The target is an XRE family transcriptional regulator from Chromobacterium.

Target sequence: MKLNTMTAQERKALAEAAGTDHVYLYQCGAGLRKPSPDLCRRIVKADPRFLLSDLRPDIWDANTSVAVSSNDECMNSEVQS

Starting nanobody, numbered sequentially along the chain: QVQLQESGGGLVQPGGSLRLSCAASGSISNIYLEGWYRQTPGNQRELVATIGMSGFINYADSLKGRFTISRENAENTVYLQMNSLKPEDTAIYYCKYIIFDSGSGLPTYWGQGTQVTVSS

In silico complex, binder last:
């Protein structure tokens, strides 16, 4: 799920659910800002259609078991990328 | 296709408590957000509390600690427990559902409202 595919109404609903500002979400989806790791976690909790790797692929990689986002593997897995 | 029925409002003295209920019926598949809003005459509806699909809760800052939102998944019912009520909490309280609808994005449904009156 990507922020830039959301309508204005959908962004307002997500902002309401995640406790953030809908203009900030627009800026994140437009590439003008990067959502913080804390905001990313709140977004995923509010709307499980999002993955942490969808929001910050520079922090969370869906193709590796990077410990930043997964609890199934130790921090040792992150050195393989 | 979704109908909402609020209940539990009424007249209460300052310092009292009420529990509002909102039962949803109709074609409910996936709920995006459930919430409570309130409105006084001449003003727009204001946020009280929301609970998201994963259980993430957001409160209006001024109401945090006095009001508690919860839900009963098996009953499609959302509750608002209101404690330490004050005269300024007097309002019509509305429940809100946002659901997934593949053809319509995230349609919003509102209840009819339930009156809460806090007066000595």

All structures and binding effects here are computed rather than measured, and the predictions may be mistaken.

## Trial 1: S54G+F56Y

Both mutations sit in the binder's CDR2. The starting design, our first reference, cannot be placed reliably on the target, so S54 and F56 have no contacts to describe. The way I see it, S54G+F56Y is a large predicted gain for binding, and it becomes the reference.

G54 now hydrogen bonds, backbone to backbone, with target K45 and A46 at the end of a helix, while Y56 lies against target A18, R42, K45 and A46. Glycine probably lets the loop come close, though this trial cannot apportion the credit.

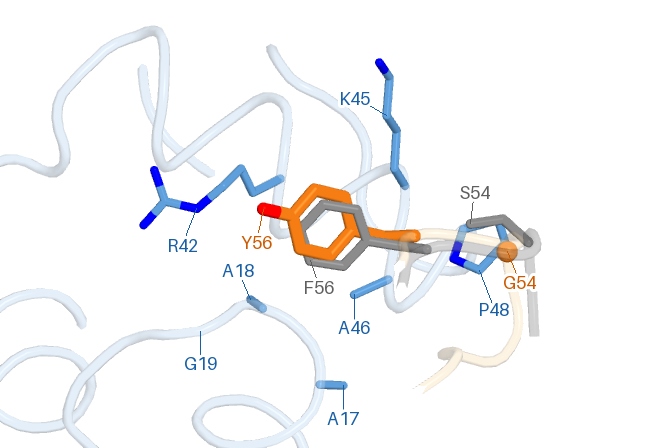
S54G+F56Y near target A18, R42, K45 and A46, with old side chains in gray, new ones in orange and target residues in blue. Here and below, any dashes link polar atoms that lie close in one sampled model; some don't hold up in repeat predictions, and the text doesn't count them.

## Trial 2: G52S

G52, also in CDR2, only grazes target A17 and A46. Here G52S raises predicted binding, and it joins the reference.

The serine rests on target A46 and hydrogen bonds to its backbone. Binder G54 gains a backbone hydrogen bond to target K45, while binder M53 loses its backbone bond with A46 and its packing against R49. A small hydroxyl seems well suited to the exposed backbone at this helix end.

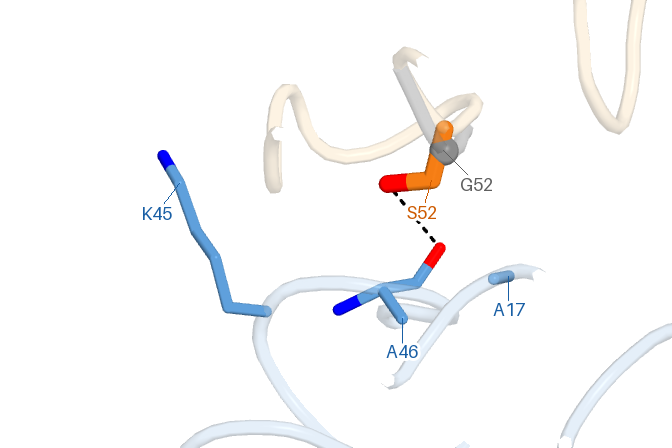
G52S with target A17, K45 and A46.

## Trial 3: M53K

Binder M53 leans on D47 and P48 in a target loop. The short version for M53K: likely much worse binding, so methionine stays.

The lysine touches only P48, making no salt bridge with D47, and binder G54's bond to target K45 switches to a backbone pairing. A positive charge may be unwelcome near target K45 and R49.

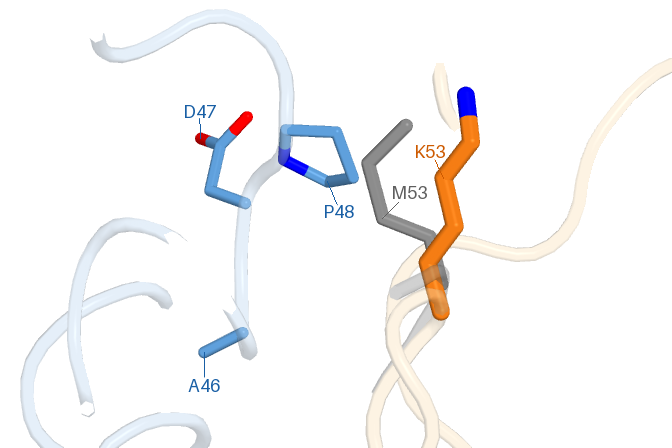
M53K with target A46, D47 and P48.

## Trial 4: G54V

Binder G54 uses its backbone to hydrogen bond with target K45 and A46. If the binder is given G54V, it will likely bind the target far worse, so the reference stands.

Valine reaches target P48, but the glycine's bonds disappear. So do binder S52's bond to A46 and Y56's contact with A18. I suspect the branched side chain props the loop away from the helix end.

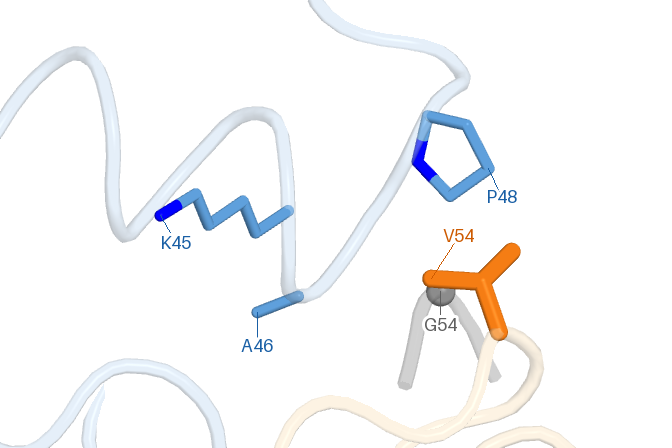
G54V with target K45, A46 and P48.

## Trial 5: E34M+M53I

Binder E34, in CDR1, has no lasting contact with the target, and M53 lies against target D47 and P48. The model says E34M+M53I strengthens the interface with the target, and both mutations are carried forward.

M34 makes no lasting contact either, and I53 merely brushes target A46, D47 and P48, so the contacts don't explain the gain. Either mutation might help by steadying the binder's own structure.

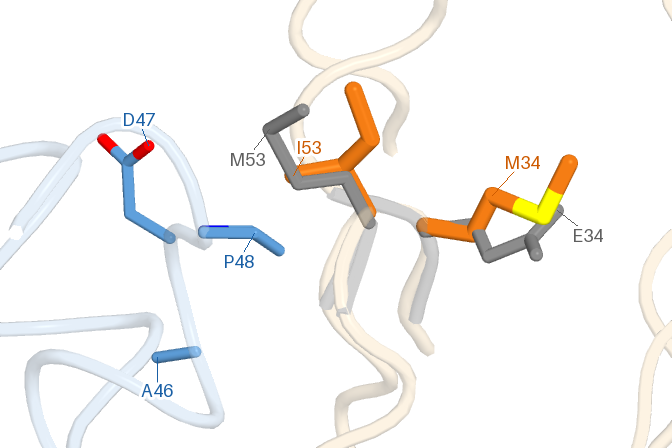
E34M+M53I with target A46, D47 and P48.

## Trial 6: S104L

S104, in the binder's CDR3, makes only glancing contact with target Q9. With S104L applied, binding to the target is predicted to be enhanced, and the reference takes the leucine.

L104 hydrogen bonds to Q9 through its backbone. Since the side chain is not making that bond, leucine may work indirectly, by favoring a loop shape that presents the backbone to Q9.

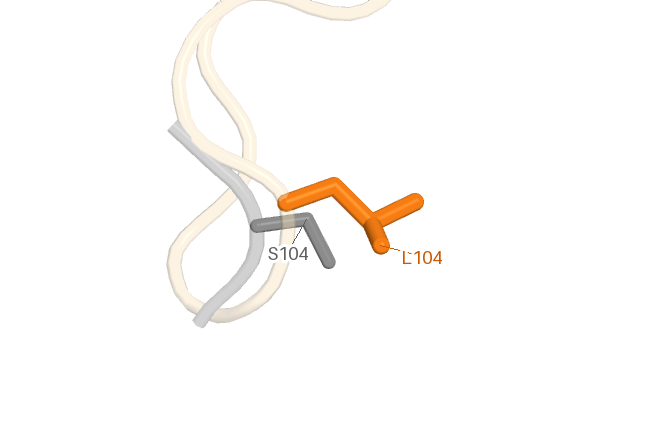
S104L, with no target residue near enough to be drawn.

## Trial 7: L33W+T50A

L33 in CDR1 sits against target E16 and A17, and T50 in CDR2 just reaches E16. The way I see it, L33W+T50A is a large predicted loss for binding, and neither is kept.

W33 covers the same target residues, while A50 loses touch. Binder G54's bond to K45 and L104's bond to Q9 go, and binder L106 shifts its packing from Q9 to A13. The bulky tryptophan may be unsettling the fit, but T50A could share the blame.

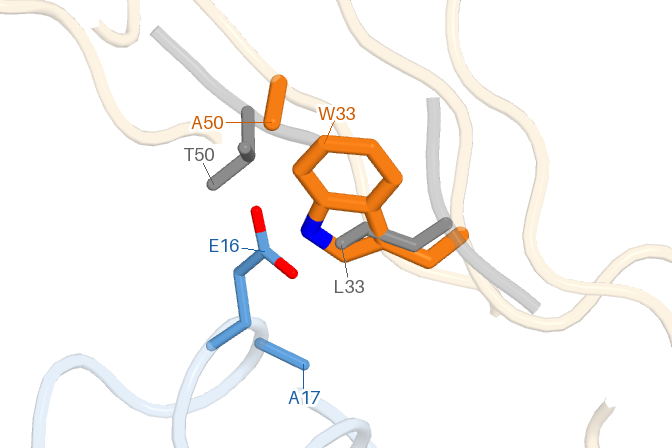
L33W+T50A with target E16 and A17.

## Trial 8: Y32N

Y32 in CDR1 nestles against target A13, L14 and D47, and hydrogen bonds to D47. Here Y32N sharply lowers predicted binding, so tyrosine stays.

The model can no longer settle on a position for the binder. Asparagine can form hydrogen bonds, but it probably lacks the reach and broad nonpolar face needed to span the target's helix and loop.

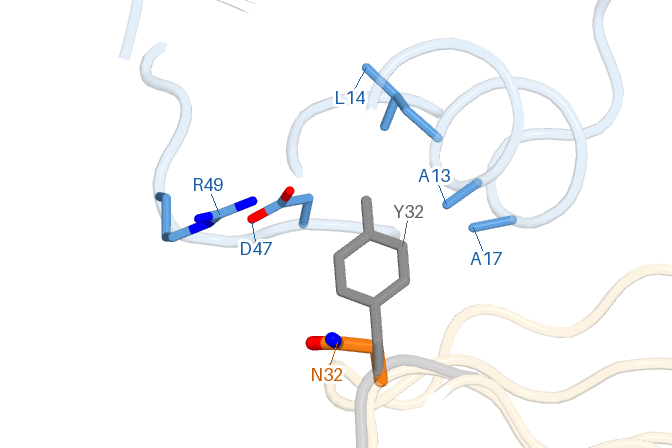
Y32N laid onto the reference pose, with target A13, L14, A17, D47 and R49.

## Trial 9: L106F

L106 in CDR3 rests on target Q9 and E10, with a backbone hydrogen bond to Q9. The short version for L106F: likely worse binding, and the reference is unchanged.

Phenylalanine keeps those contacts and adds target A13, but binder L104 loses its bond to Q9. The ring may win its extra surface by nudging the rest of the loop out of place.

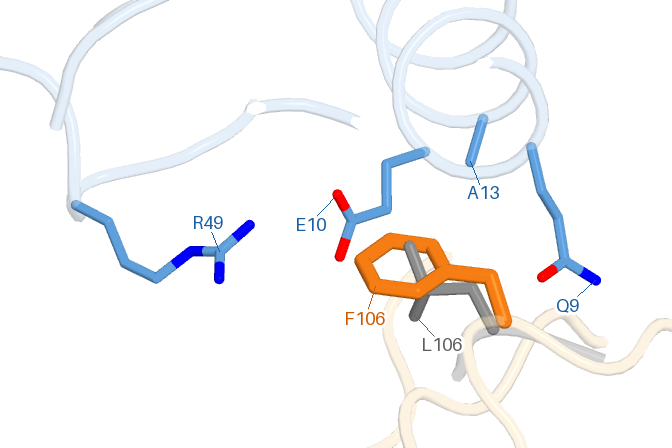
L106F with target Q9, E10, A13 and R49.

## Trial 10: G54S

This restores the starting serine in place of binder G54, whose backbone bonds to target K45 and A46. If the binder is given G54S, it will likely bind the target worse, so glycine remains.

Serine hydrogen bonds to the K45 backbone and touches target P48, but the A46 bond goes, as does binder Y56's contact with A18. The penalty is milder than valine's, which fits a tight spot where even a small side chain intrudes. It also suggests that S54G contributed in trial 1.

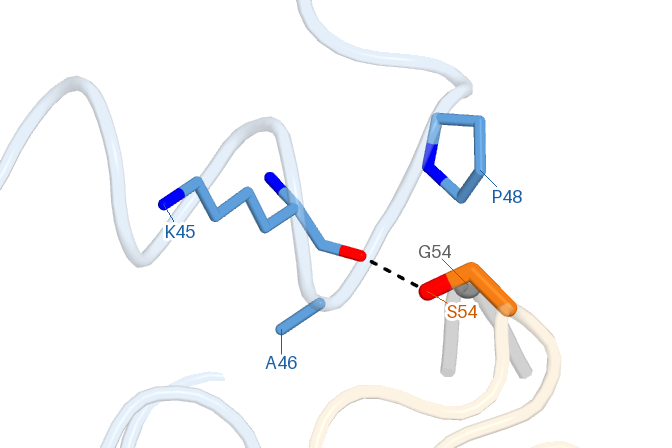
G54S with target K45, A46 and P48.

## Trial 11: L33S+I53L

Binder L33 covers target E16 and A17, while I53 skims A46, D47 and P48. The model says L33S+I53L greatly weakens the interface with the target, and the pair is dropped.

S33 makes no lasting contact, and L53 settles against target P48. Binder T50 and N58 pick up contacts with target E16, but binder G54 loses its bond to K45. Giving up leucine's nonpolar cover on the helix is a plausible cause, although I53L is not tested alone.

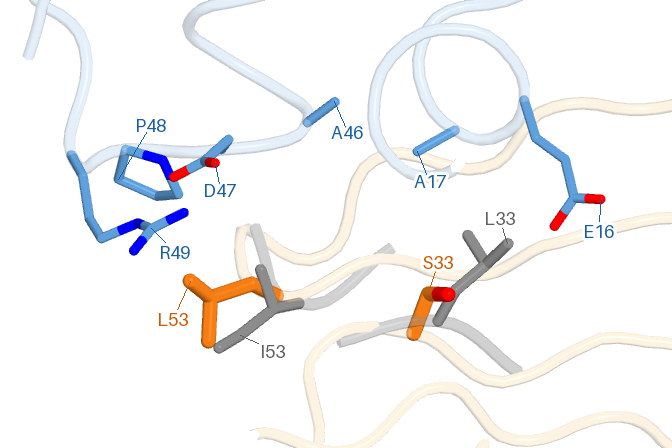
L33S+I53L with target E16, A17, A46, D47, P48 and R49.

## Trial 12: Y32P

Proline replaces the binder tyrosine that contacts target A13 and L14 and hydrogen bonds to D47. With Y32P applied, binding to the target is presumably much reduced, and the reference holds.

The binder shifts, leaving P32 against target A46. Binder I53, Y56 and F100 find new contacts with target K45, G19 and D47 respectively, but binder S52 lets go of A46 and G54 loses its bond to K45. Losing the aromatic anchor seems to disturb CDR2 as well.

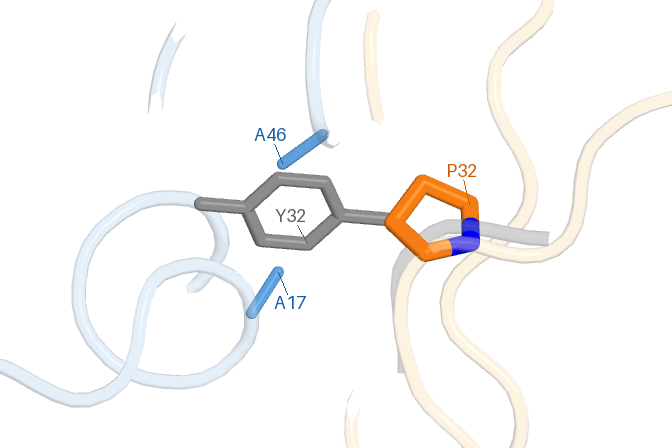
Y32P with target A17 and A46, the reference binder laid onto the new pose.

## Trial 13: Y32R

This time a long, positive side chain replaces binder Y32 and its contacts with target A13, L14 and D47. The way I see it, Y32R is a heavy predicted loss for binding, and it is set aside.

The pose moves again. Rather than pairing with D47, arginine lies on target A46 and bonds to the backbone of K45 and A46, while binder S52 and G54 lose their bonds to A46 and K45 respectively. Taken with asparagine and proline, this suggests the site wants tyrosine's combination of ring and hydroxyl.

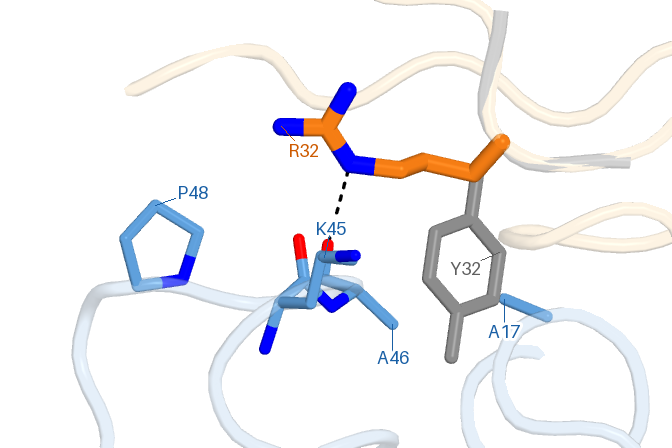
Y32R with target A17, K45, A46 and P48, the reference binder laid onto the new pose.

## Trial 14: S52I

Binder S52 sits against target A46 and hydrogen bonds to its backbone. Here S52I lowers predicted binding steeply, so serine stays.

No dependable pose emerges. Isoleucine removes the hydroxyl and adds branched bulk. Glycine still allowed the binder to dock, so crowding is probably the larger problem.

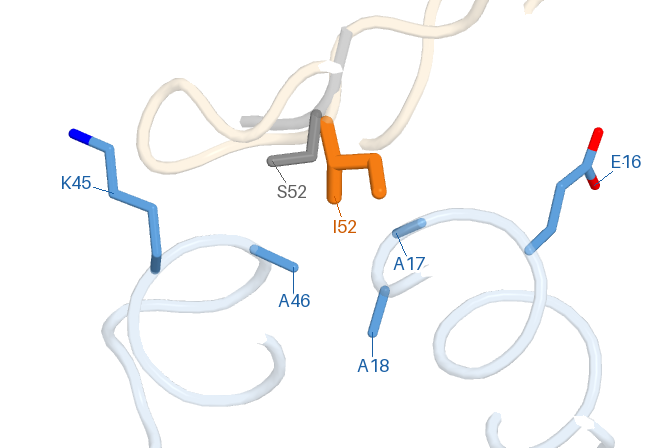
S52I laid onto the reference pose, with target E16, A17, A18, K45 and A46.

## Trial 15: L104Q+L106N

Both CDR3 leucines bond to target Q9 through their backbones, and L106 also lies on Q9 and E10. The short version for L104Q+L106N: likely far worse binding, and both leucines are retained.

Q104 falls out of steady contact. N106 keeps the backbone bond but not the packing, and binder G54 loses its bond to target K45. Q9 and E10 are polar, yet their carbon stems apparently suit a nonpolar partner, though the two mutations cannot be separated here.

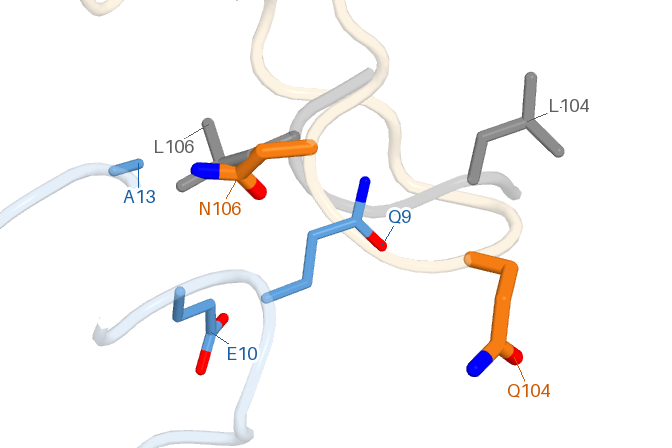
L104Q+L106N with target Q9, E10 and A13.

## Trial 16: I98F

I98 in CDR3 sits against target A13. If the binder is given I98F, it will likely bind the target much worse, so the reference keeps isoleucine.

The ring touches both A13 and E16, and binder T50 and N58 gain bonds to the E16 backbone. However, binder Y32 loses target L14, G54 its bond to K45, and L104 its bond to Q9. I read this as an oversized side chain disturbing the fit across the interface.

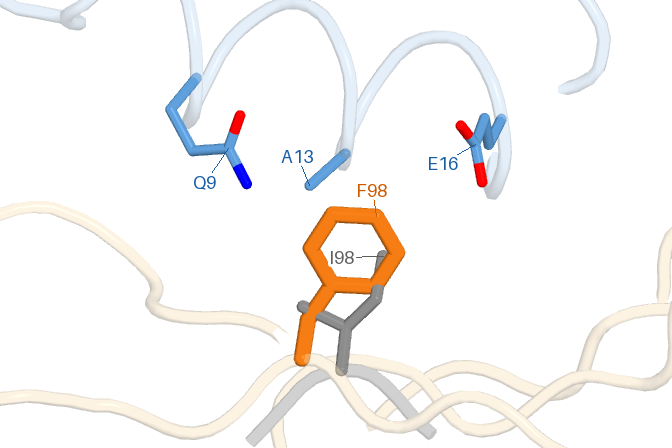
I98F with target Q9, A13 and E16.

## Trial 17: L104F

Binder L104 contributes a backbone hydrogen bond to target Q9. The model says L104F weakens the interface with the target, and it is not adopted.

F104 has no lasting target contact, and binder L106 stops packing against Q9. Being nonpolar is evidently not enough. Leucine's particular shape may set the loop in a way the other residues tried here do not.

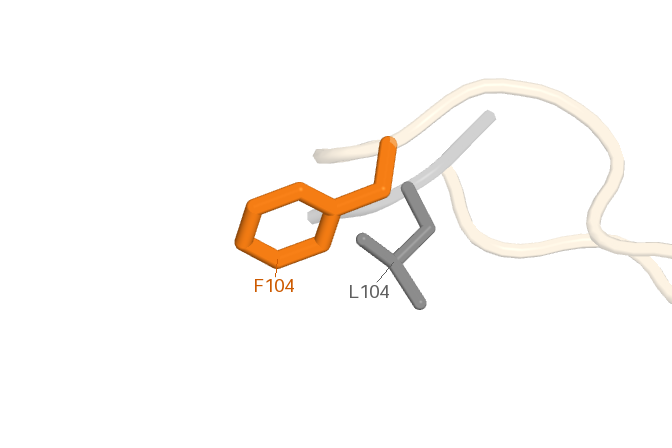
L104F, with no target residue near enough to be drawn.

## Trial 18: L33Q+Y56D

Binder L33 rests on target E16 and A17, and Y56 spreads across A18, R42, K45 and A46. With L33Q+Y56D applied, binding to the target is presumably greatly reduced, and the reference stands.

The binder has no reliable placement. Aspartate might seem a match for target R42 and K45, but any attraction apparently fails to make up for stripping nonpolar surface from both binder positions. Either mutation could dominate.

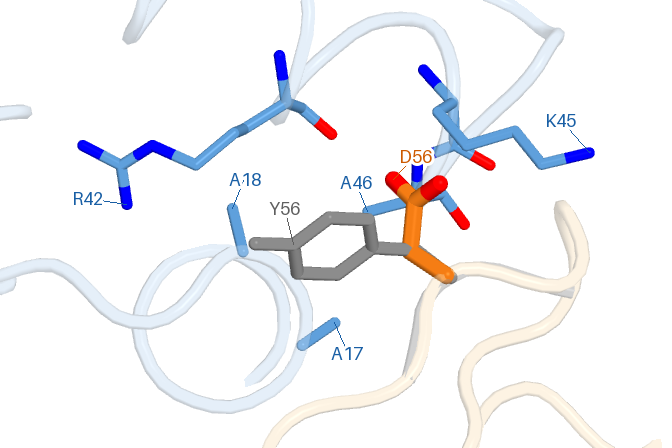
Y56D, part of L33Q+Y56D, laid onto the reference pose with target A17, A18, R42, K45 and A46.

## Trial 19: Y56K+P107L

Binder Y56 contacts target A18, R42, K45 and A46, while P107 in CDR3 just grazes Q9. The way I see it, Y56K+P107L is a large predicted loss for binding, and it is not carried forward.

K56 keeps those partners except A18, L107 has no steady contact, and binder L104 loses its bond to Q9. Lysine may be repelled by R42 and K45, and removing the proline may loosen CDR3. This trial cannot tell those effects apart.

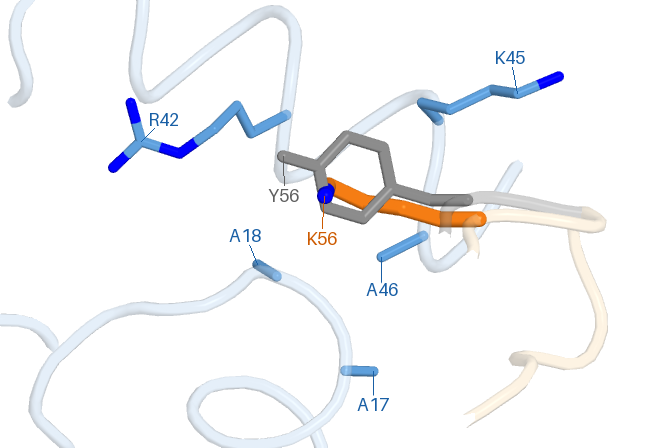
Y56K, part of Y56K+P107L, with target A17, A18, R42, K45 and A46.

## The resulting design

The best design is the reference established in trial 6, carrying E34M+G52S+M53I+S54G+F56Y+S104L. It is predicted to bind far better than the start, with a confidently modelled interface.

Final sequence: QVQLQESGGGLVQPGGSLRLSCAASGSISNIYLMGWYRQTPGNQRELVATISIGGYINYADSLKGRFTISRENAENTVYLQMNSLKPEDTAIYYCKYIIFDSGLGLPTYWGQGTQVTVSS

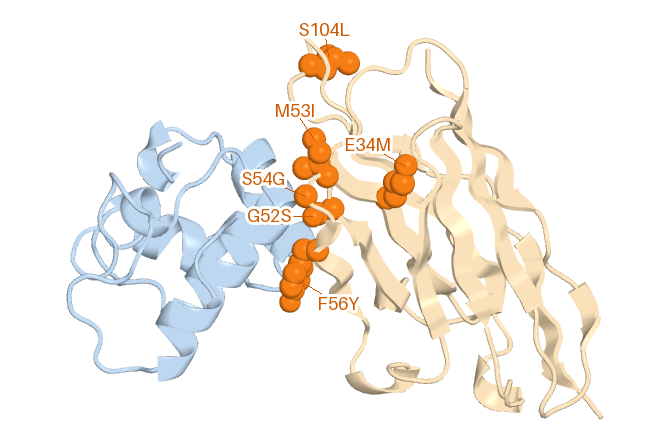
The whole final complex, with the target in pale blue, the binder in pale orange and side chains that differ from the start as orange spheres.

## What this target wants

The predictions favor a tyrosine at binder position 32, spanning target A13, L14 and D47. At the helix end around target K45 and A46, they favor a close-fitting CDR2: serine at 52 for its small hydroxyl, glycine at 54 to let the backbone approach, and tyrosine at 56 for broad packing.

Along the target helix from Q9 to A17, the preference is for medium-sized aliphatic side chains, namely binder L33, I98 and L106, with L104 offering its backbone to Q9. Target E16 also takes a hydrogen bond from the binder's framework Y37 and a salt bridge from K96, and binder F100 rests on target R49, although no trial mutates these positions.

The predictions argue against replacing binder Y32, adding bulk at 52 or 54, placing lysine at 53, or putting phenylalanine at 98, 104 or 106. Less certainly, because the mutations came in pairs, they disfavor tryptophan at 33, polar residues at 33, 104 and 106, and a charge at 56. Above all, they favor preserving the snug fit and its backbone hydrogen bonds over reaching for extra contact.